The binder covers a largely helical surface on a CBS domain-containing protein from Bacteroidota. Leucine, isoleucine, valine, methionine and phenylalanine side chains form a nonpolar patch there, bordered by polar and charged residues. All structures and binding outcomes described here come from computation, with no experimental measurement behind them.

The target sequence is: MNRKSKVSEIMAEKLIVADSHNSFTQIMDFFTRSKIHHLPITQNNKIIGIVSLSDVIRYLGRVLEEGKTTSISEISSGFSLDSVMTKNPYCLKTTDTIESAFEEISKGGFHALPIIKDDETLVGIVTAIDLVRWYDQMM

The starting design, a minibinder of 66 residues, is: MLITPGMTREEVKEVLKKSKKIKEEDIDIVANLYFQLVGKNPDGTQASPEVKELLRFLFKSLGLIK

The two are predicted to dock like this:
Amino acid sequence: MNRKSKVSEIMAEKLIVADSHNSFTQIMDFFTRSKIHHLPITQNNKIIGIVSLSDVIRYLGRVLEEGKTTSISEISSGFSLDSVMTKNPYCLKTTDTIESAFEEISKGGFHALPIIKDDETLVGIVTAIDLVRWYDQMM
Amino acid sequence: MLITPGMTREEVKEVLKKSKKIKEEDIDIVANLYFQLVGKNPDGTQASPEVKELLRFLFKSLGLIK
């Protein structure tokens, strides 16, 4: 495998995704059980956003600052994926190269890249950790 | 770098800055969350046990505490 190889060769294909109907508790369950750090958000099978553990902790910081004794119930009732997620994340196509993924990650601000088909269907994700592992194997 | 017990607010903020997992604008808010987790805010505020468990998960998962 080399840098001109396609991202589809290293991407995670068994995706956990969420949509705007998922509750806070369901979102946290996805992070907890699967040990993922980035959760793609979809609508009509198309990627519309991504939520990281950093986004969740930022949300909690704002909620707890406003209310000194906030319950899980109150956190959940005020939660909205739309308000917490990074909208319109940069995506790669299945035909894009691993080199392209490195270029986008190295620009900063992204730790995970959704992979889509030409019809914009989400089919995978590549994380900065995936790229580090690939690079380590090339040594 | 990890946040450890006994760190001051400024020391916690430095760890958060160096981790590069927390945006600069969110450093103060996340530091407040840490002190709610450990129950050492000057005003006596702290998270409920249920919320502390969630905070502990998040801080551990982000590699900020052991």

The binder's second helix lays Ile29, Val30 and Leu33 along the target segment from Ile57 to Leu64, while its Asp26 forms a salt bridge with target Arg58. Its third helix contributes Glu50, Val51, Leu54, Phe57, Leu58, Phe59 and Leu62. Each round modifies the template, meaning the best design so far, and is judged against it.

## Round 1: Q36Y+L54F

Assuming the binder acquires Q36Y+L54F, the complex is predicted to be less stable. In the template, binder Gln36 only grazes target Leu64, whereas binder Leu54 nestles against target Phe24, Met28 and Leu60. The variant cannot be placed reliably. A phenyl ring may crowd the site that leucine fills, but the two changes cannot be separated, and neither is kept.

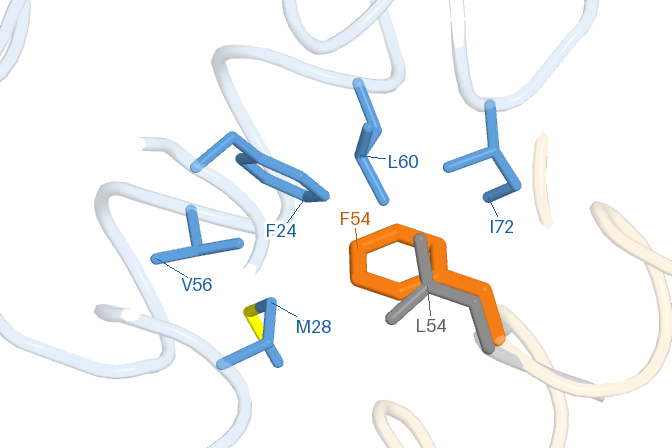
L54F laid onto the template's pose, with the old side chain in gray, the new one in orange, and target Phe24, Met28, Val56, Leu60 and Ile72 in blue. Here and below, any dashes link polar atoms that lie close in one sampled model; a bond that most other predictions lack is treated as absent in the text.

## Round 2: K20L

The K20L variant, modelled with the target, seems to bind about as well as the template. Lys20, in a binder loop, has no lasting contact, and leucine merely brushes target Ser54. Binder Ile29 gains packing against target Arg62. Binder Lys21 loses its backbone hydrogen bond to target Ser54, while binder Lys23 no longer lies near the like charge of target Arg58. These shifts may offset one another, and the template stays.

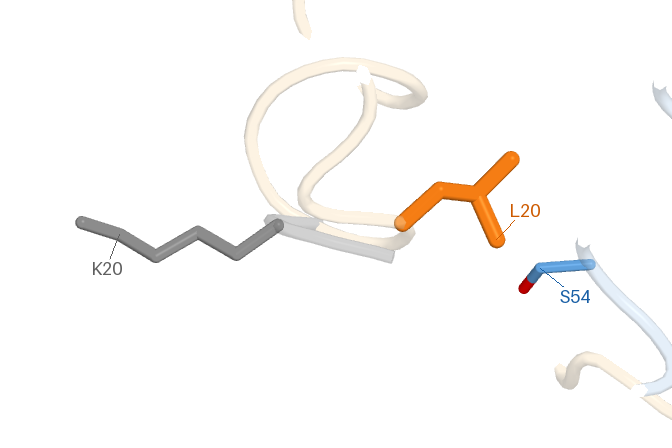
K20L beside target Ser54.

## Round 3: E50Y

The binder carrying E50Y is predicted to underperform the template. Glu50, in the binder's third helix, rests against target Ile72. Although tyrosine might seem a good partner for that nonpolar residue, the variant has no dependable pose, possibly because the ring is too bulky or the lost charge matters.

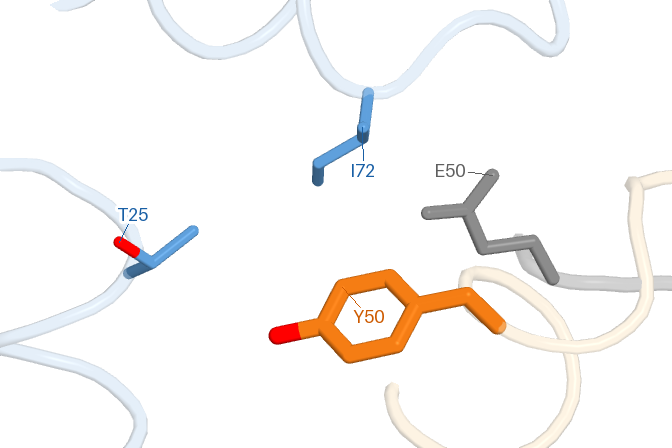
E50Y with target Thr25 and Ile72.

## Round 4: D26E

With D26E, the binder is expected to engage the target less readily. Binder Asp26 both packs against target Arg58 and pairs with its charge. Glutamate retains the charge but adds a methylene group, and the binding mode becomes uncertain. This suggests that side-chain length matters at this point on the second helix.

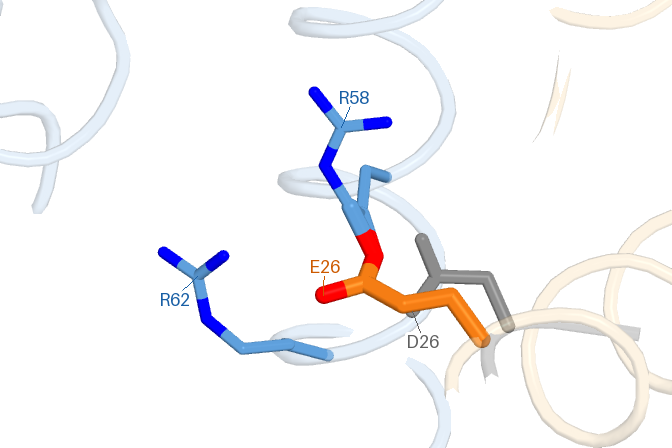
D26E near target Arg58 and Arg62.

## Round 5: E50M

In the presence of E50M, modelled binding appears diminished. Methionine could in principle preserve the packing of binder Glu50 against target Ile72, yet no convincing complex emerges. Since a flexible chain fares poorly just as a ring does, loss of the carboxylate is a plausible common cause.

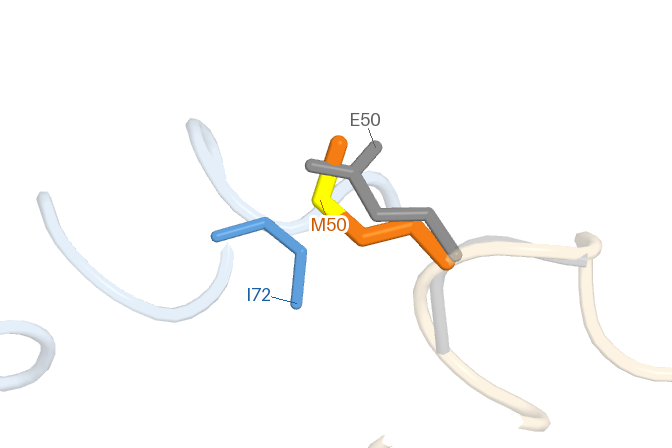
E50M superimposed on the template's pose, next to target Ile72.

## Round 6: V51M

On this prediction, V51M would make binding weaker. Val51 of the binder's third helix sits against target Ile75, and the methionine variant has no well-defined placement. The space may suit a compact, branched side chain better than a long one.

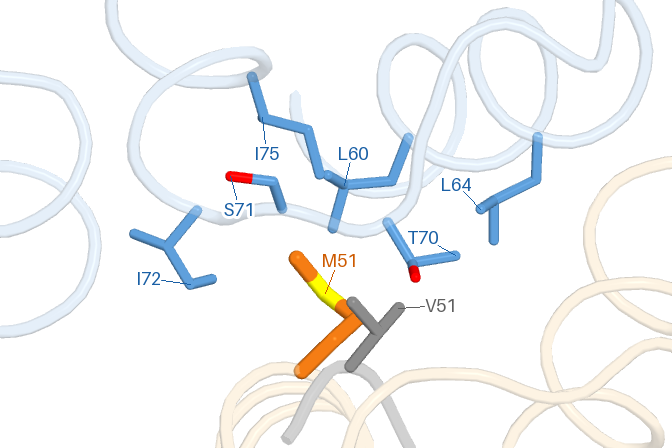
V51M among target Leu60, Leu64, Thr70, Ser71, Ile72 and Ile75.

## Round 7: Q36D

Should the binder acquire Q36D, the complex is expected to lose stability. Binder Gln36, on the second helix, makes only glancing contact with target Leu64, which does little to explain why the variant's pose is unresolved. Aspartate is shorter, charged and less favorable in helices, and any of these properties could contribute.

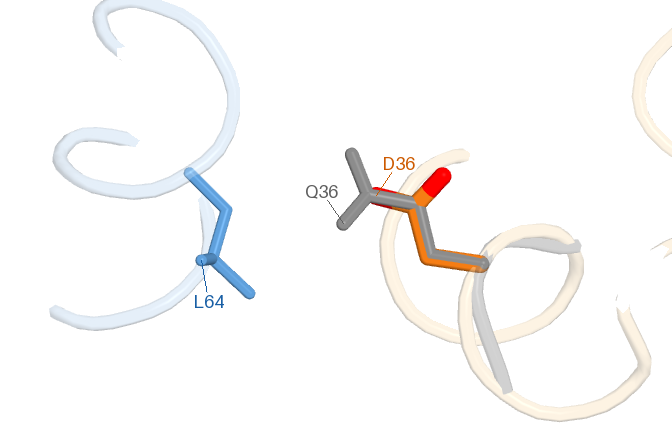
Q36D laid onto the template's pose, beside target Leu64.

## Round 8: F57Y+L58F

Modelled in complex with the target, the F57Y+L58F variant is seemingly a weaker binder. Binder Phe57 lies against target Met28, Phe31 and Thr32, and binder Leu58 against target Val56, Ile57 and Leu60. Both changes add bulk at the nonpolar patch, and no trustworthy pose results. Crowding is a reasonable inference, though it cannot be assigned to either change.

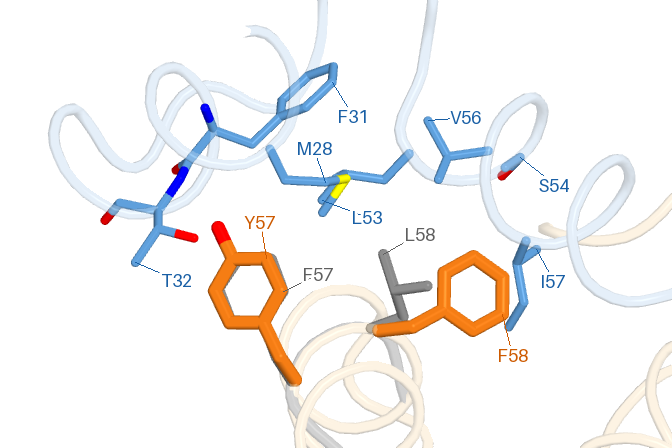
F57Y+L58F overlaid on the template's pose, with target Met28, Phe31, Thr32, Leu53, Val56 and Ile57.

## Round 9: E50L+F57I

Carrying E50L+F57I, the binder falls short of the template in predicted binding. Its placement is too uncertain to tell whether the new aliphatic side chains keep the old contacts with target Ile72 and with target Met28, Phe31 and Thr32. The earlier replacements of binder Glu50 suggest that its loss could be enough, but F57I may also contribute.

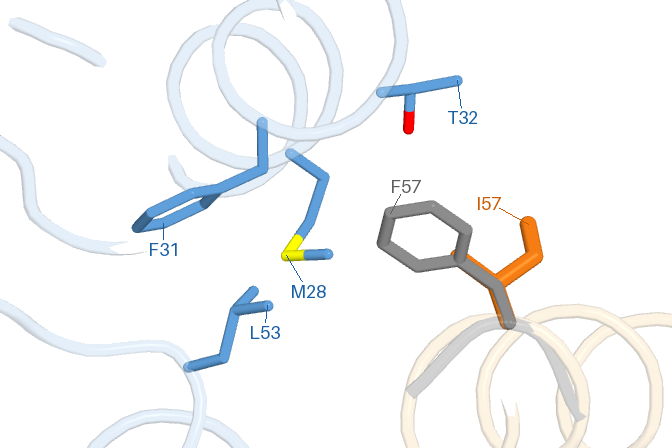
F57I laid onto the template's pose, facing target Met28, Phe31, Thr32 and Leu53.

## Round 10: V30Y+T45Y

Given V30Y+T45Y, the binder is computed to bind less readily. Binder Val30 packs against target Ile57, while Thr45 lies in a binder loop with no persistent contact. The variant finds no reliable orientation. Tyrosine may be too large to replace the valine, although the loop change could share responsibility. The starting design remains the template.

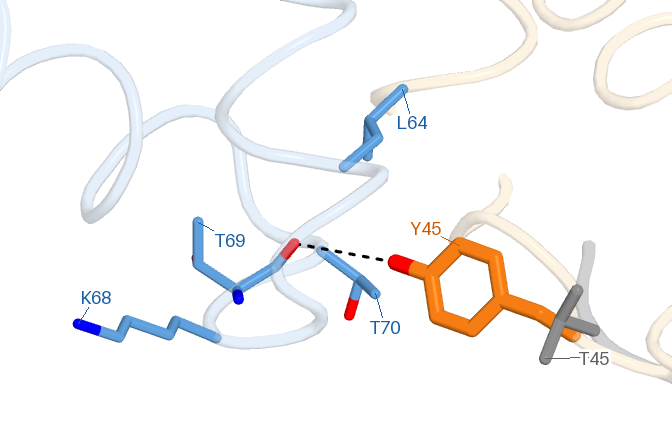
T45Y with target Leu64, Lys68, Thr69 and Thr70.

## Round 11: T45R

In the presence of T45R, predicted binding appears greatly enhanced. Neither threonine nor arginine at this binder loop position holds a steady contact with the target, and the gain at the interface lies elsewhere, between binder Leu54 and target Ile72. The contacts do not account for so large an effect, which may arise indirectly through the loop's conformation. T45R is carried forward in the new template.

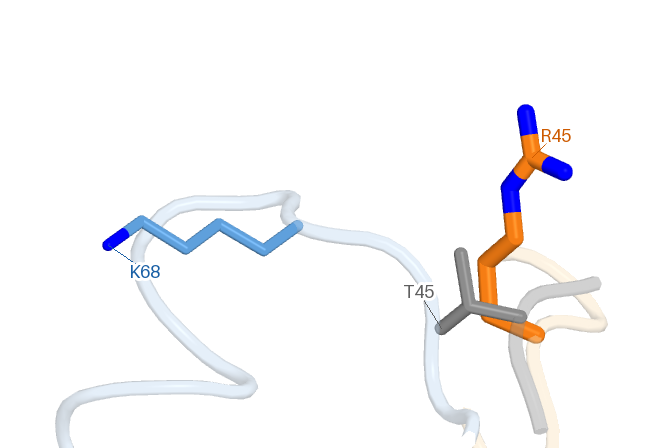
T45R and target Lys68.

## Round 12: K20L

On this prediction, K20L, now added to the T45R template, would make binding much weaker. Binder residue 20 trades a faint contact with target His111 for an equally faint one with target Ser54. As in round 2, binder Lys21 loses its backbone hydrogen bond to that serine, and binder Lys23 leaves the vicinity of target Arg58. This time binder Leu58 also loses target Leu60, and no new packing compensates, which may explain why the same change fares differently. It is not retained.

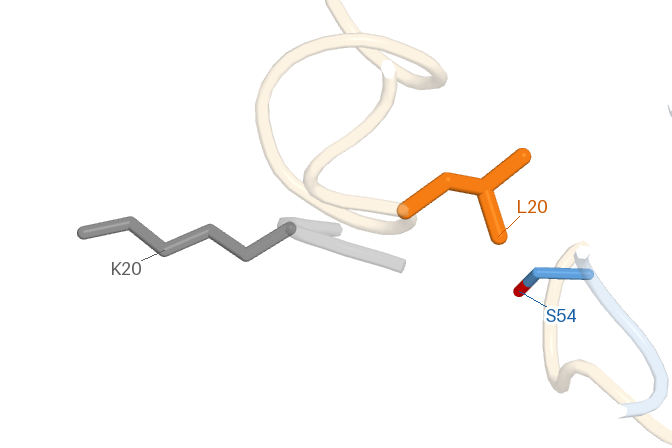
K20L in the T45R background, beside target Ser54.

## Round 13: F57V

Assuming the binder acquires F57V, the complex is predicted to be about as stable as before. Valine keeps the contact with target Thr32 but gives up target Met28 and Phe31. Elsewhere, binder Asp26 replaces binder Lys21 as the hydrogen-bond partner of target Ser54. Binder Val51 and Ser61 gain packing with target Leu64 and Thr32, respectively, while binder Ile29 and Leu33 lose it with target Gly61 and Ile57. The ring seems dispensable, perhaps because the interface readjusts, but the template is unchanged.

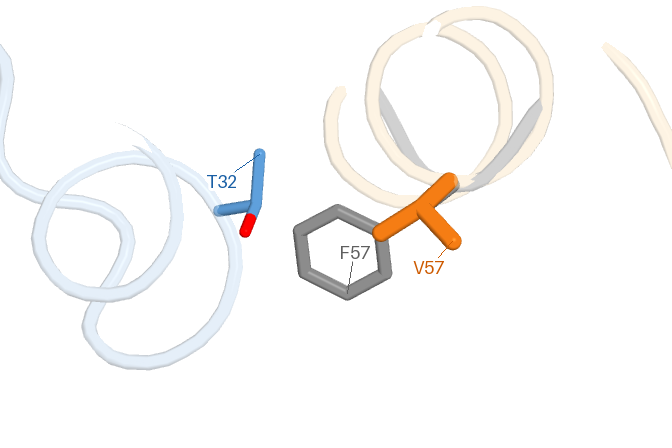
F57V next to target Thr32, with the template laid onto the variant's pose.

## Round 14: I29Y+L62N

The I29Y+L62N variant, as modelled, is seemingly a far weaker binder. In the template, binder Ile29 lies over target Gly61 and Arg62, and binder Leu62 meets target Leu53 and Ile57. No credible pose survives the changes. Asparagine would offer a polar amide to nonpolar partners, and tyrosine may fit poorly against the target helix, so either could be responsible.

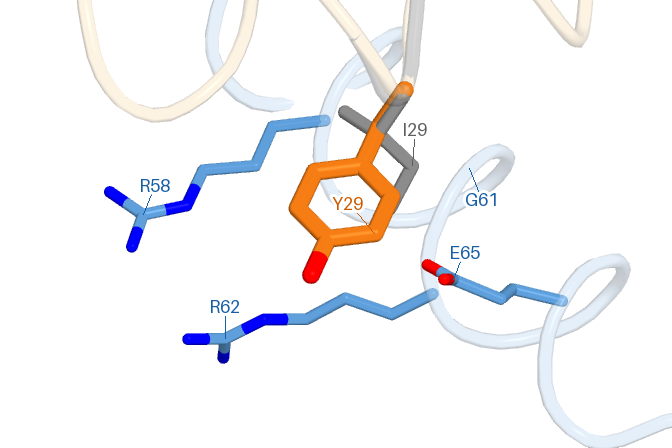
I29Y superimposed on the template's pose, with target Arg58, Gly61, Arg62 and Glu65.

## Round 15: S48D

The binder carrying S48D trails the template in computed binding. Ser48, in the loop before the binder's third helix, forms a hydrogen bond with the backbone of target Thr70, whereas aspartate only skims target Thr69, Thr70 and Ser71. Target Ile72 loses both its backbone hydrogen bond with binder Glu50 and its packing with binder Leu54, and binder Leu55 replaces Leu58 against target Leu60. The small serine hydroxyl probably helps seat this edge of the interface, and it stays.

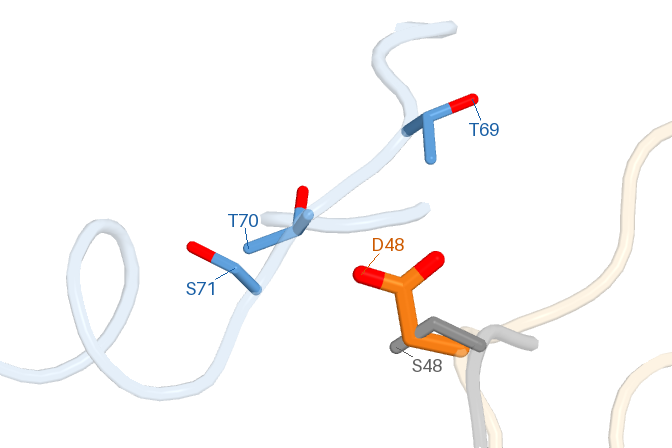
S48D alongside target Thr69, Thr70 and Ser71.

## Round 16: F57V+S61Q

With F57V+S61Q, the binder is expected to bind much as before. Binder Val57 again retains only target Thr32. A turn further along the helix, Gln61 preserves the serine's backbone hydrogen bond to target His37, adds hydrogen bonds to the backbone of target Phe31 and Ile36, and packs against target Lys35 and Leu53.

Binder Val51 and Leu55 take over target Ile72 and Leu60, respectively, from binder Leu54, while binder Leu58 loses target Val56. The added polar contacts bring no net predicted benefit, perhaps because burying an amide has its own cost. Neither change is adopted.

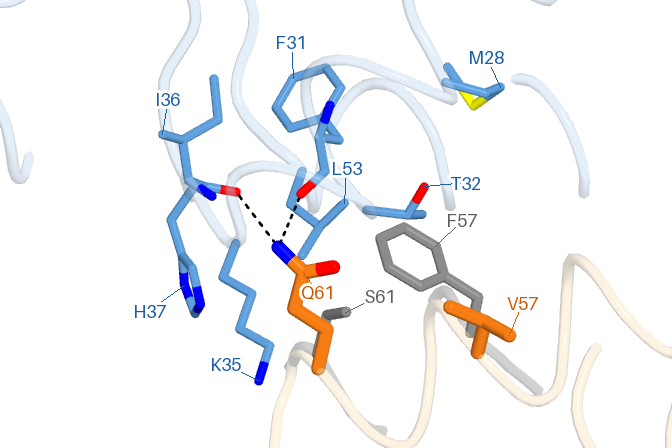
F57V+S61Q with target Met28, Phe31, Thr32, Lys35, Ile36, His37 and Leu53.

## Round 17: S48P+E50M

In the presence of S48P+E50M, modelled binding appears sharply diminished. Binder Ser48 and Glu50 form hydrogen bonds with the target backbone at Thr70 and Ile72, respectively, and the glutamate also packs against that isoleucine. Neither new side chain is suited to such bonds, and the variant cannot be positioned with confidence. The result agrees with the separate losses from S48D and E50M, although the effect of proline itself is not isolated.

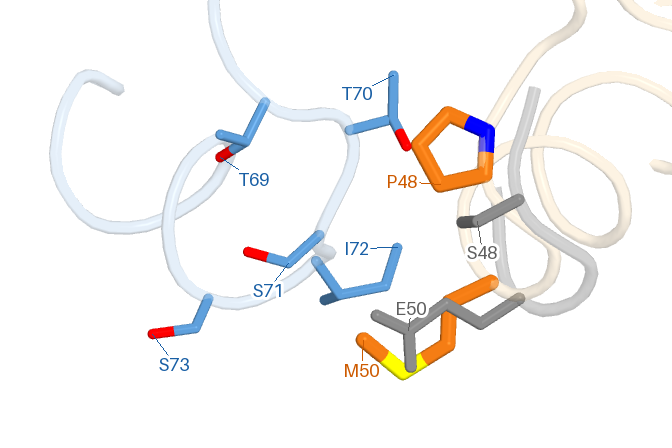
S48P+E50M laid onto the template's pose, along target Thr69 to Ser73.

## Round 18: K20L+F59I

On this prediction, K20L+F59I would weaken binding considerably. Binder residue 20 loses its light touch on target His111, and isoleucine does not maintain the packing of binder Phe59 against target Ile57. Binder Val30 also parts from that target residue, binder Ile29 from target Gly61, and binder Glu50 loses its hydrogen bond to target Ile72. Binder Arg45 gains a contact with target Gly67. Looser packing around target Ile57 may be costly, but K20L alone causes a large predicted loss on this template, so the role of F59I remains open.

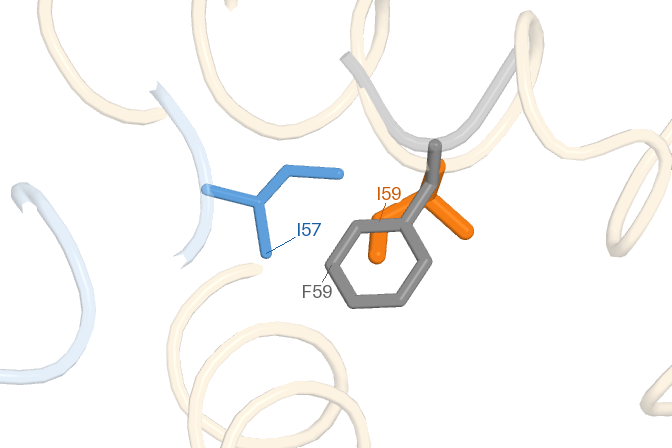
F59I and target Ile57.

## Round 19: I29R+S61E

Assuming the binder acquires I29R+S61E, the complex is predicted to be more stable. Binder Arg29 keeps the isoleucine's packing against target Gly61 and Arg62 and extends to a salt bridge with target Glu65, despite the nearby positive charge of target Arg62. At binder position 61, glutamate exchanges the serine's backbone hydrogen bond to target His37 for one made by its side chain, and packs against target Leu53.

Binder Leu58 also reaches target Leu53, while binder Glu50 loses its hydrogen bond to target Ile72. Both new side chains plausibly help by combining a nonpolar stem with a charged tip that finds a partner, but their contributions cannot be separated. Both are kept.

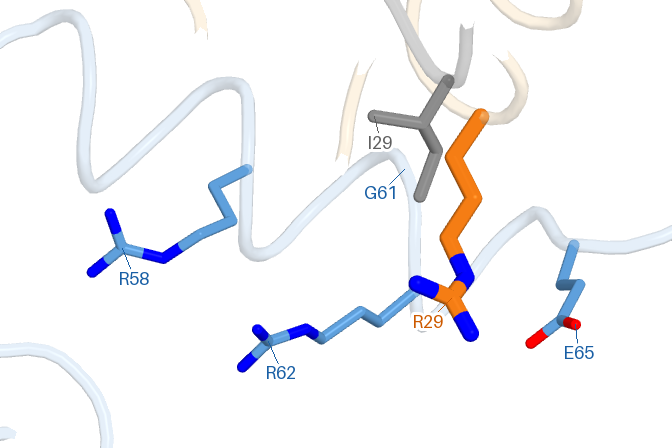
I29R with target Arg58, Gly61, Arg62 and Glu65.

## The resulting design and the target's preferences

The best design overall carries I29R+T45R+S61E. It has a confidently modelled interface and is predicted to bind far better than the starting design.

Its sequence is: MLITPGMTREEVKEVLKKSKKIKEEDIDRVANLYFQLVGKNPDGRQASPEVKELLRFLFKELGLIK

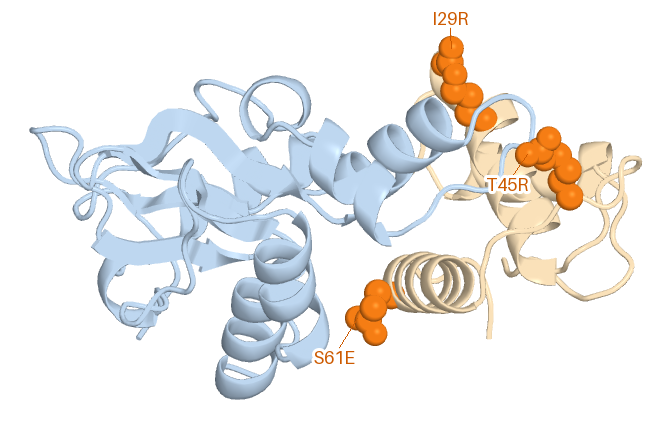
The whole final complex, with the target in pale blue, the binder in pale orange, and the side chains that differ from the start as orange spheres.

The predictions favor a nonpolar core in which binder Val30, Leu33, Leu58, Phe59 and Leu62 surround target Ile57, binder Leu54 meets target Phe24, Met28 and Leu60, and binder Val51 meets target Ile72 and Ile75. Variants that enlarge binder positions 30, 51, 54 or 58, or make position 62 polar, all fare worse, although only V51M is tested alone. Binder position 57 accepts valine as well as phenylalanine.

Around this core, the predictions favor particular polar side chains on the binder: a short aspartate at 26 against target Arg58, glutamine at 36, which in the final model bonds to the backbone of target Leu64, and serine at 48 and glutamate at 50 near target Thr70 to Ile72. Arginine at binder position 29 and glutamate at 61 are favored as a pair, reaching target Glu65 and His37. Arginine at binder position 45 gives the largest predicted gain, despite having no steady partner.

The changes to avoid are added bulk in the core, aspartate at binder positions 36 or 48, glutamate at 26, and hydrophobic replacements for binder Glu50 or, once Arg45 is present, leucine in place of Lys20.